The target is an HTH iclR-type domain-containing protein from Hyphomicrobiales, and the binder is a 77-residue minibinder.

Target sequence: MSRKAPTPHTVVEENYVKFQHEFLEFLYAHLVDMRVIFEGDLDALLIFISISRYYLRDERANPDMDEEALGDNRHLTLSRIAELTGIPRETARRKLKQLESKGLLEKGQHDNWRLVVQDGQPVIRTKYEPVWQRVMQRLVKLVRTLRADV
Starting binder sequence: DILEEFEEVLEKAIESKNMTMDSKDKVQVMAMSLLFVLFQLFAASSSSSDDDTTEFLRDKAESILEDLKDFVDENAQ

This is the structural model for those sequences.
Amino acid sequence: MSRKAPTPHTVVEENYVKFQHEFLEFLYAHLVDMRVIFEGDLDALLIFISISRYYLRDERANPDMDEEALGDNRHLTLSRIAELTGIPRETARRKLKQLESKGLLEKGQHDNWRLVVQDGQPVIRTKYEPVWQRVMQRLVKLVRTLRADV
Amino acid sequence: DILEEFEEVLEKAIESKNMTMDSKDKVQVMAMSLLFVLFQLFAASSSSSDDDTTEFLRDKAESILEDLKDFVDENAQ
Repeated sequence: MSRKAPTPHTVVEENYVKFQHEFLEFLYAHLVDMRVIFEGDLDALLIFISISRYYLRDERANPDMDEEALGDNRHLTLSRIAELTGIPRETARRKLKQLESKGLLEKGQHDNWRLVVQDGQPVIRTKYEPVWQRVMQRLVKLVRTLRADV
Repeated sequence: DILEEFEEVLEKAIESKNMTMDSKDKVQVMAMSLLFVLFQLFAASSSSSDDDTTEFLRDKAESILEDLKDFVDENAQ
């Protein structure tokens, strides 16, 4: 069924399973890289991402925003993190303490867990730089693969 | 065309030596968002999804691509 000159729509229809496979390979490789940063602990990774979402939200939001204006999402307590991630409370507590002991997280006022930031940047960023290079290179390879299936 | 432009902006971002870590994070988020929307577009185009959904996804992909290109042009050397 590839006798016509393909369009992007036709290429997707004729190569759907191949695209699905390549997309899955990309997601898998990225997950493996992230797992390495967290020494094989995927629960710790998920907890860290949950807290990173709040850091990025607050940095992009009005810095002068009142904590009351943020509503129910203002505090990332142990209970809230367990609820958001689906990780059992006791397990989440252990992972939070482990990440704290590594200097990546800290517990602030109101039992609010947050990223450790030094010199205006989360300390995790130095560990992430090699992953950024790899994820971008994988994105290029994936896009080239999708283009080549014309 | 979306794919060609996507490849070009990714290569420009990878080759940049002056991009801050904050800018790199944003480029990654925009690039992965575009990839996710393209995957949804591919899936919609190969299934019984209606034409409104396919058009919405295409428009979203083009919007993210333009934002990514603008951001990289402003923040990469």

Both the structures of the complex and the effects on binding described here are computed, the effects being judged from how favorable each modelled interface looks; nothing is measured.

The starting design is the first current lead. On binder helix 1, F6 packs on the target's V143. On binder helix 2, K24 forms a salt bridge with the target's E129, packs on its W132 and makes a backbone H-bond to W132. What happens with the candidate F6M + K24Y?

Prediction: the pair is predicted to diminish binding greatly, so the current lead stays. The model settles on no reliable pose, leaving no new contacts to read. A likely factor is charge: tyrosine cannot replace lysine's salt bridge to E129. The share due to F6M is unknown.

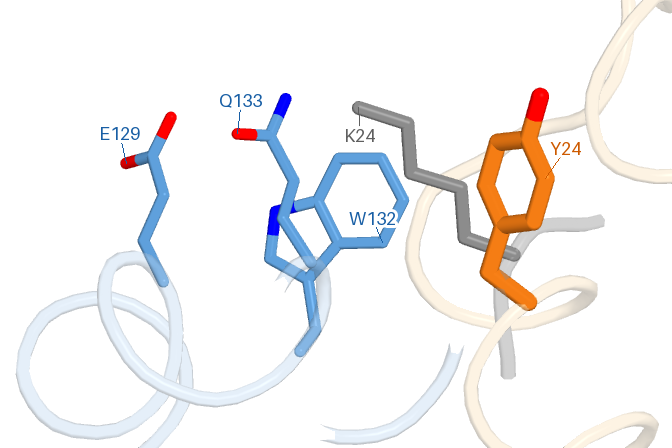
Close-up of K24Y with the target's E129, W132 and Q133; the old side chain is gray, the new one orange and the target's residues blue. Throughout, dashed lines are the polar contacts of just the one model drawn; only those that persist from model to model count as bonds in the text.

Three binder positions change next. L3, on helix 1, packs on the target's V143, L146 and R147. M21, at the start of helix 2, packs on R125 and E129. L35, further along helix 2, packs on F23, F26 and L142. How does L3E + M21R + L35Q compare with the current lead?

Prediction: this candidate is predicted to diminish binding greatly, and it is set aside. Again the modelled pose is too uncertain to give contacts. Two of the substitutions put polar or charged groups where leucines met largely greasy target surface, which probably hurts, though the three effects cannot be separated.

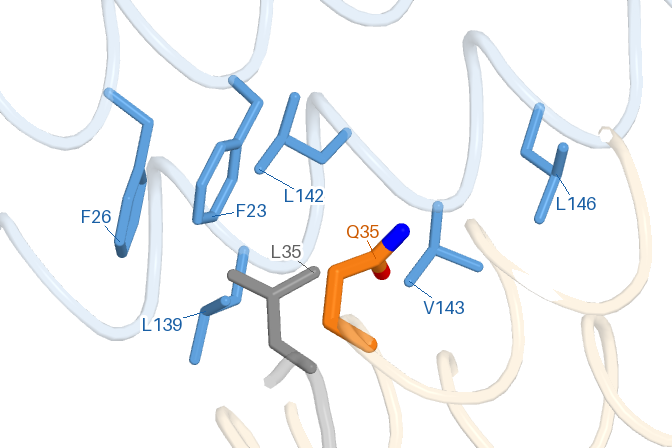
Close-up of L35Q with the target's F23, F26, L139, L142, V143 and L146.

L10 on binder helix 1 packs on the target's M136, L139 and V140. On helix 2, L35 touches F23, F26 and L142, while A43 packs on Y16. What does L10E + L35M + A43E do?

Prediction: the trio is predicted to diminish binding, and the current lead is unchanged. E10 keeps L139 and V140 but loses M136; M35 gives up F26 while reaching L139 and L146; E43 still meets Y16. A charged glutamate among hydrophobic residues at position 10 is a plausible cost, but no single substitution can be blamed.

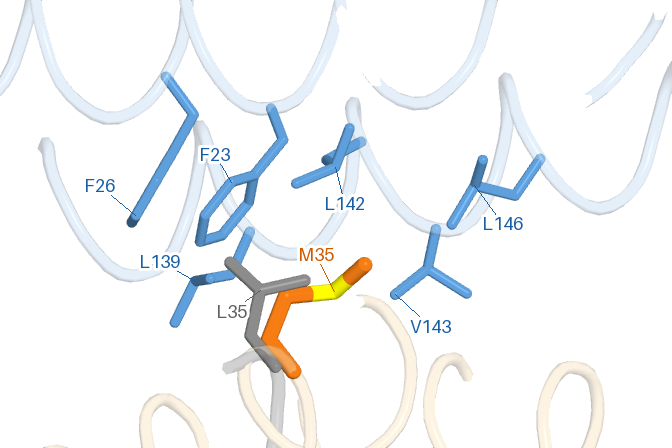
Close-up of L35M with the target's F23, F26, L139, L142, V143 and L146.

M21 of the binder lies against the target's R125 and E129, one positive and one negative residue. Does M21K, tested alone, change the outlook?

Prediction: M21K is predicted to leave binding about level, so methionine stays. K21 packs on R125 only. Lysine could suit E129 but not R125, so the mixed charge nearby may explain why little is gained or lost.

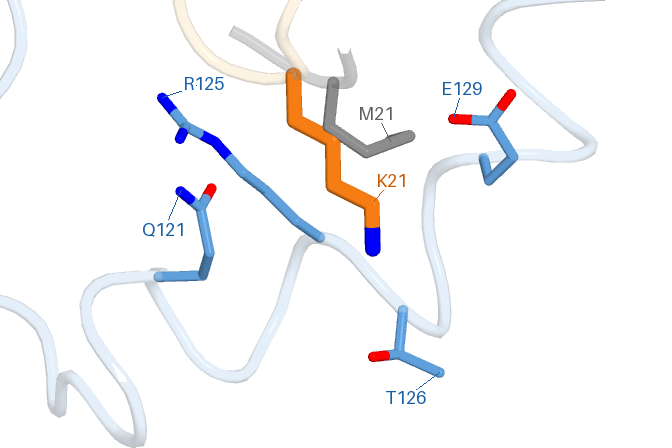
Close-up of M21K with the target's Q121, R125, T126 and E129.

The same binder residue, M21, still packs on the target's R125 and E129. What if the charge is reversed, with M21E?

Prediction: M21E is also predicted to make no real difference, and it is not carried forward. E21 packs on Q121 and R125 but sits near the like-charged E129. Attraction to one neighbor and repulsion from the other may roughly cancel.

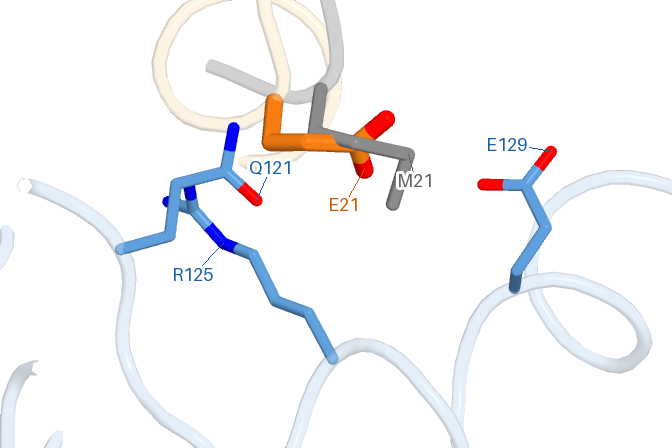
Close-up of M21E with the target's Q121, R125 and E129.

Back at the pair from the first question, the binder's F6 packs on the target's V143, and K24 holds E129 by a salt bridge while contacting W132 through packing and a backbone H-bond. How does F6V + K24W fare?

Prediction: a large drop in binding is predicted, and the current lead stays. No dependable pose emerges. Tryptophan is large and aromatic, yet like tyrosine it lacks the positive charge that pairs with E129. F6V may contribute as well.

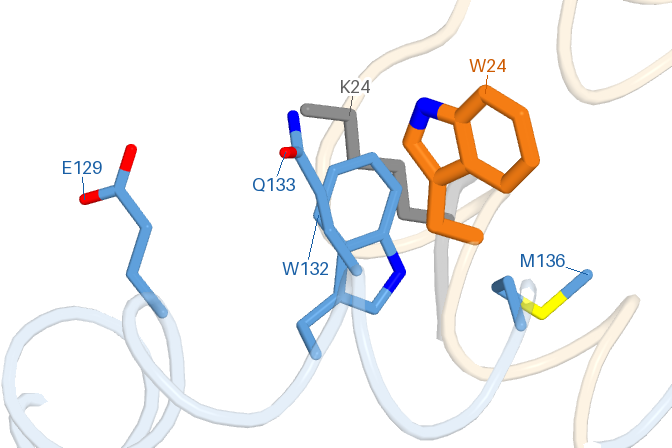
Close-up of K24W with the target's E129, W132, Q133 and M136.

Now K24, with those same contacts to the target's E129 and W132, changes together with L35, which packs on F23, F26 and L142. What should one expect of K24D + L35F?

Prediction: the double substitution is predicted to diminish binding, so neither is kept. D24 retains its W132 contacts but places a negative charge near E129, a likely penalty. F35 gains F19 and loses F26. Elsewhere, the binder's D22 loses its salt bridge with the target's R125, so the harm is not confined to one site.

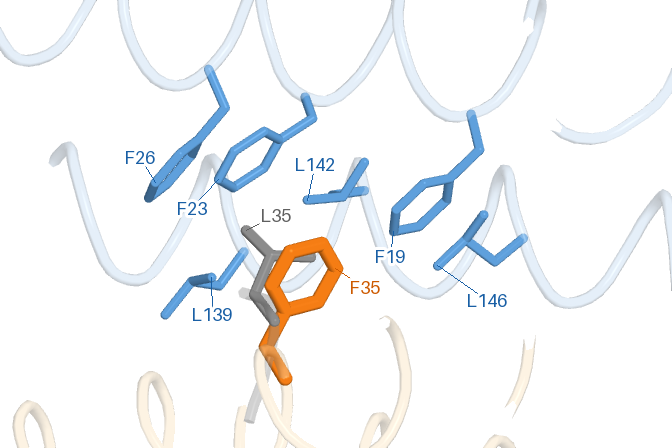
Close-up of L35F with the target's F19, F23, F26, L139, L142 and L146.

The binder's M21 packs on the target's R125 and E129; S45, late in helix 2, only grazes V12. What does M21W + S45Q bring?

Prediction: this candidate is predicted to boost binding and becomes the current lead, carrying both substitutions. W21 spans Q121, R125, Y128 and E129, whereas Q45 still only grazes V12. The broad aromatic side chain probably covers more surface, though S45Q was not tested separately.

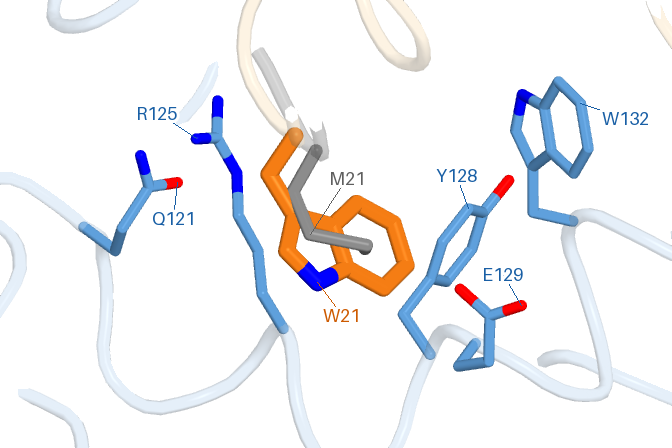
Close-up of M21W with the target's Q121, R125, Y128, E129 and W132.

In the new lead, the binder's L10 packs on the target's L139 and V140, W21 packs on Q121, R125, Y128 and E129, and L38 lightly touches F19. Where does L10R + W21Y + L38I lead?

Prediction: it is predicted to diminish binding greatly, and the lead keeps W21. The pose cannot be trusted, so contacts are unavailable. Arginine at position 10 would set a charge against hydrophobic L139 and V140, a reasonable suspect; the effect of W21Y remains unresolved.

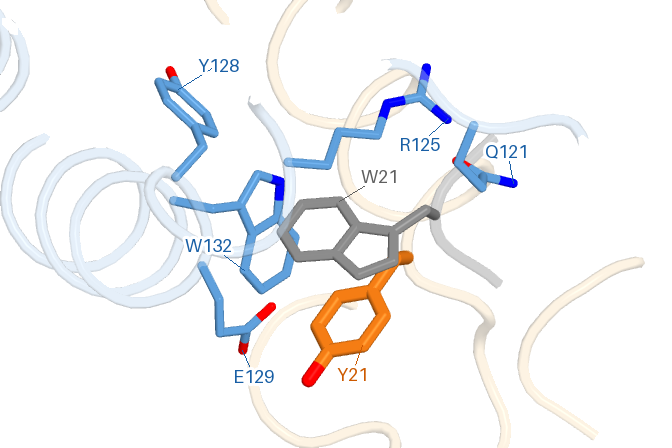
Close-up of W21Y, laid onto the earlier design's pose, with the target's Q121, R125, Y128, E129 and W132.

L3 of the binder packs on the target's V143, L146 and R147, and K24 still has its E129 salt bridge and its W132 contacts. Does L3V + K24I help or hurt?

Prediction: the pair is predicted to diminish binding greatly; both original residues remain. The model gives no clear pose. Isoleucine cannot form K24's salt bridge, and valine is smaller than leucine, so either change could matter.

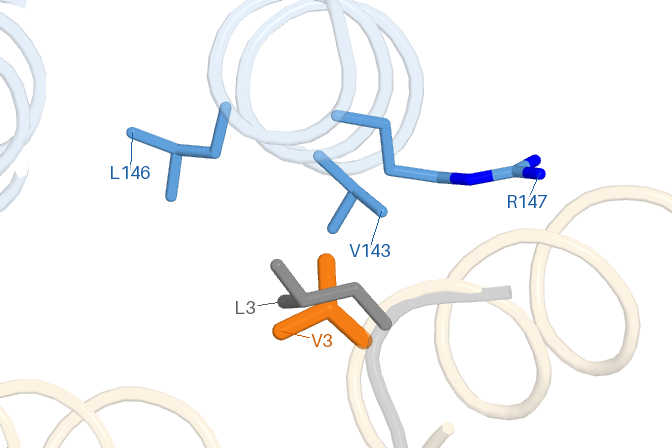
Close-up of L3V, laid onto the earlier design's pose, with the target's V143, L146 and R147.

Three helix 2 positions of the binder come next: D22, in a salt bridge with the target's R125; F42, packing on F19; and A43, packing on Y16. How does D22R + F42Y + A43G compare?

Prediction: the trio is predicted to boost binding, and all three substitutions join the current lead. R22's side chain H-bonds to the backbone of G120, Y42 still packs on F19, and G43 merely grazes Y16. Replacing D22's salt bridge with a backbone contact may help, but the individual contributions are unknown.

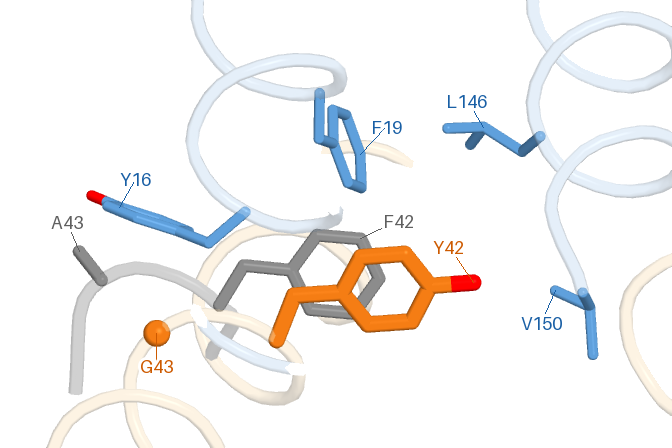
Close-up of F42Y and A43G with the target's Y16, F19, L146 and V150.

V27 on binder helix 2 packs on the target's M136. What follows from V27H, made alone?

Prediction: this single substitution is predicted to diminish binding greatly, so valine stays. There is no reliable pose to inspect. Histidine is bulkier and more polar than valine, a poor match for a spot facing methionine.

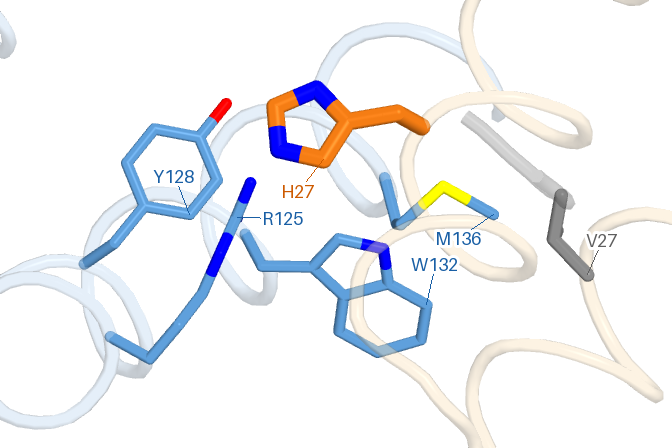
Close-up of V27H, laid onto the earlier design's pose, with the target's R125, Y128, W132 and M136.

In the current lead, the binder's F6 packs on the target's V143, I14 on M136 and Q137, and F39 on Y16, F19 and Q20. What is the net effect of F6M + I14F + F39S?

Prediction: binding is predicted to hold about steady, and the lead is unchanged. M6 keeps V143, F14 adds Q133, and S39 retains only F19. The larger aromatic ring at position 14 may offset what the small serine gives up, though contacts also shift elsewhere.

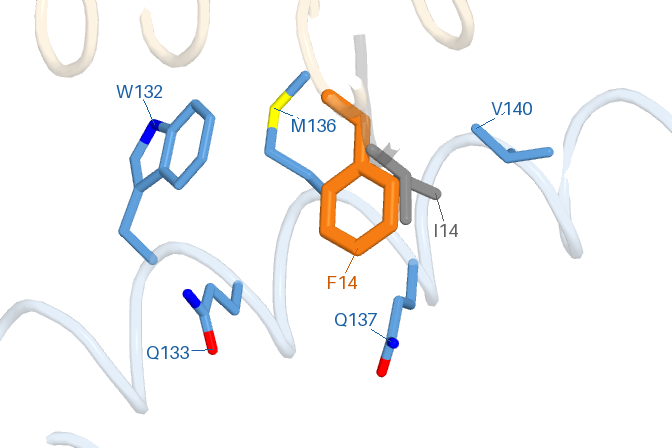
Close-up of I14F with the target's W132, Q133, M136, Q137 and V140.

E7 on binder helix 1 packs on the target's R144 and forms salt bridges with R144 and R147. Can a greasy side chain stand in, as in E7I?

Prediction: E7I is predicted to be roughly neutral and is not adopted. I7 packs on V143, R144 and R147, while the binder's neighboring E4 gains a salt bridge with R147. Added hydrophobic contact and E4's new pairing may compensate for the lost charge.

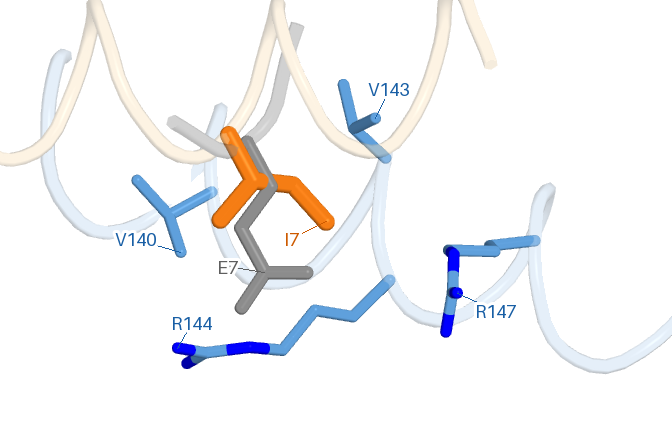
Close-up of E7I with the target's V140, V143, R144 and R147.

W21 of the binder now packs on the target's Q121, P122 and R125 and H-bonds to the backbone of G120. F39 packs on Y16, F19 and Q20; Y42 packs on F19. What does W21D + F39G + Y42F do?

Prediction: almost no change in binding is predicted, and the lead keeps its three aromatics. D21 forms a salt bridge with R125 but lies near E129; G39 only brushes Y16 and F19; F42 packs on both. D21's new salt bridge may partly repay the lost aromatic surface.

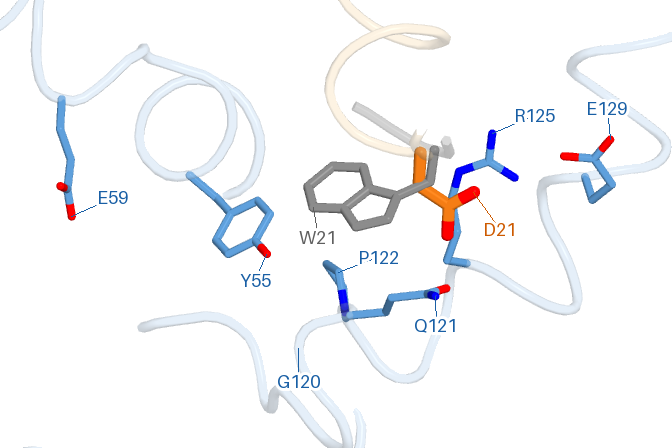
Close-up of W21D with the target's Y55, E59, G120, Q121, P122, R125 and E129.

S47, near the end of binder helix 2, has no steady contact with the target. What does S47F change?

Prediction: S47F is predicted to boost binding, and F47 enters the current lead. It packs on Y16, and this substitution stands alone, so the gain belongs to it. An aromatic, hydrophobic side chain probably uses surface that serine leaves empty. The binder's R22 and S46 also gain H-bonds to the backbones of Y55 and V12.

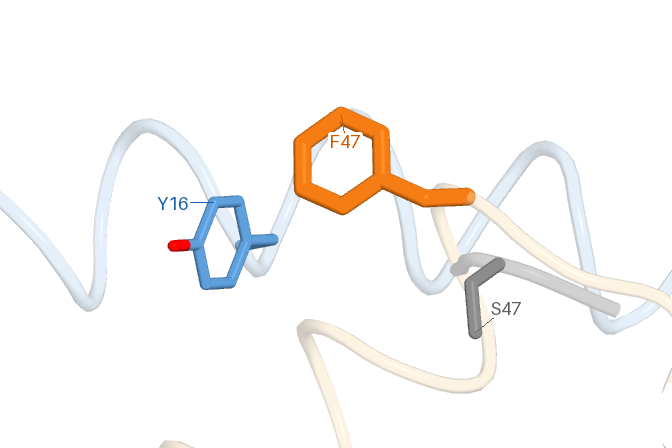
Close-up of S47F with the target's Y16.

W21 of the binder has the same contacts as before: packing on the target's Q121, P122 and R125, plus the H-bond to G120's backbone. How does the single substitution W21V perform?

Prediction: W21V is predicted to diminish binding, so tryptophan remains. V21 keeps Q121 and R125 but loses P122 and the H-bond. Valine is smaller and cannot make that side-chain H-bond.

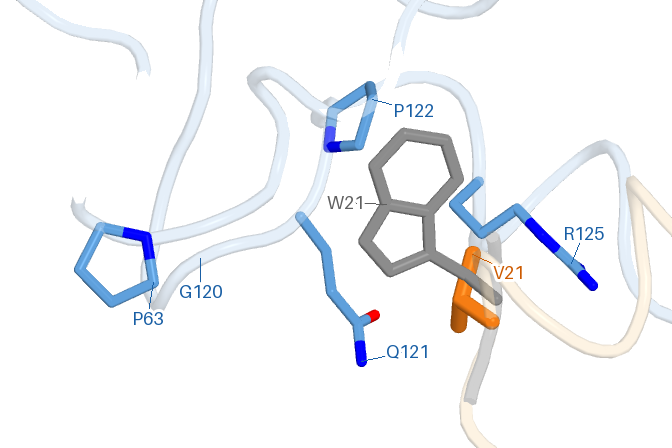
Close-up of W21V with the target's P63, G120, Q121, P122 and R125.

On binder helix 2, K26 forms a salt bridge with the target's E59, while Q28 H-bonds to Y128 and packs on W132 and V135. What becomes of K26F + Q28I?

Prediction: the pair is predicted to diminish binding greatly, and neither enters the lead. F26 finds no steady contact; I28 adds M136 but cannot H-bond to Y128. Losing both polar partnerships probably outweighs the extra packing.

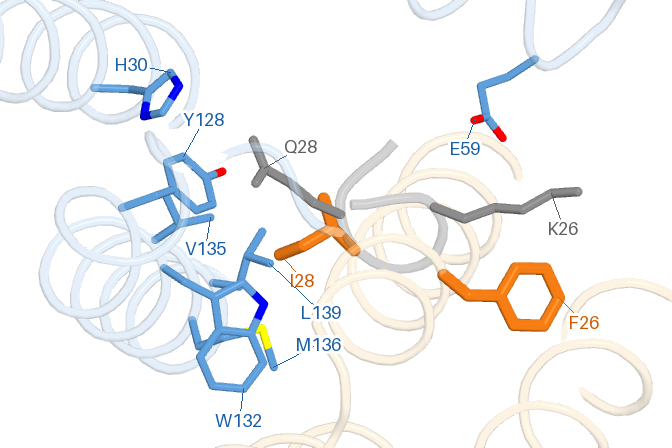
Close-up of Q28I and K26F with the target's H30, E59, Y128, W132, V135 and M136, and L139.

E11 on binder helix 1 packs on the target's V140 and forms a salt bridge with R144; F39 on helix 2 packs on Y16, F19 and Q20. How does E11L + F39G turn out?

Prediction: this candidate is predicted to diminish binding, leaving the current lead in place. L11 still packs on V140 without the salt bridge, and G39 just skims Y16 and F19. The lost charge pairing with R144 is one plausible cause, but the two substitutions are not separated.

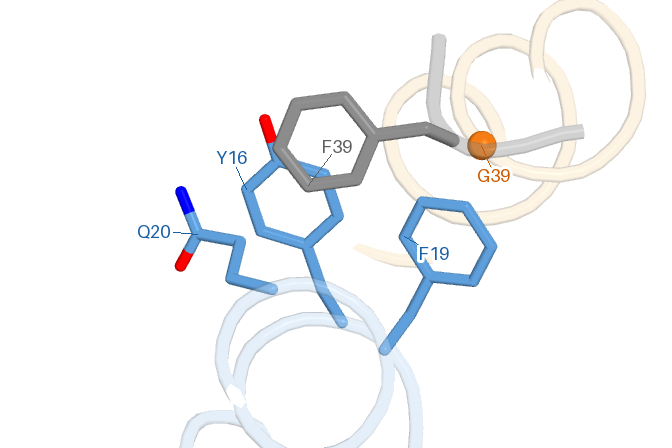
Close-up of F39G with the target's Y16, F19 and Q20.

The overall best is therefore the lead with M21W + D22R + F42Y + A43G + S45Q + S47F, predicted to bind far better than the start.

Final binder sequence: DILEEFEEVLEKAIESKNMTWRSKDKVQVMAMSLLFVLFQLYGAQSFSSDDDTTEFLRDKAESILEDLKDFVDENAQ

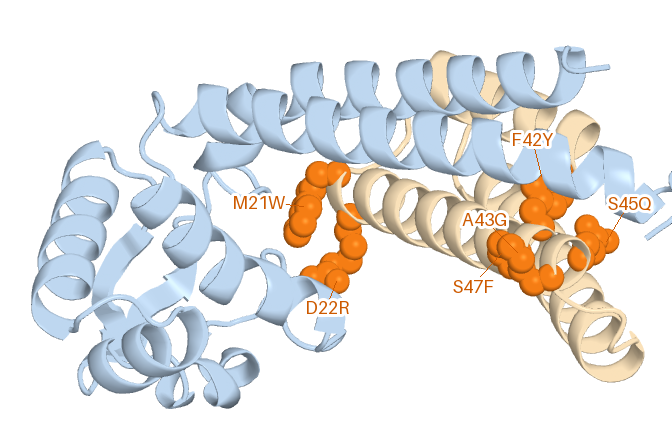
The whole final complex, with the target pale blue, the binder pale orange and the side chains that differ from the start shown as orange spheres.

What does this target want from a binder? The predictions favor a hydrophobic face on helix 1, with L3, F6, L10 and I14 meeting V143, L146, V140 and M136. Charge at L3 or L10 appears only in losing combinations. Position 14 seems to accept phenylalanine, and position 6 may accept methionine. Nearby, E7 and E11 pair with the target's arginines; E7 can become isoleucine at little predicted cost, while losing E11 remains suspect.

On helix 2, the predictions favor a positive K24 facing E129: every replacement tried there accompanies a loss, though always alongside another substitution. V27 should stay small and greasy, and K26 and Q28 are best kept together. At position 21, tryptophan is favored over valine; lysine and glutamate merely match the original methionine. L35 suits the pocket of F23, F26 and L142, and its replacements appear only in weaker candidates. F39 looks more forgiving, while an aromatic at position 47 is clearly favored against Y16. Above all, avoid burying charge against the greasy patches or placing negative charge beside E129 without a compensating partner.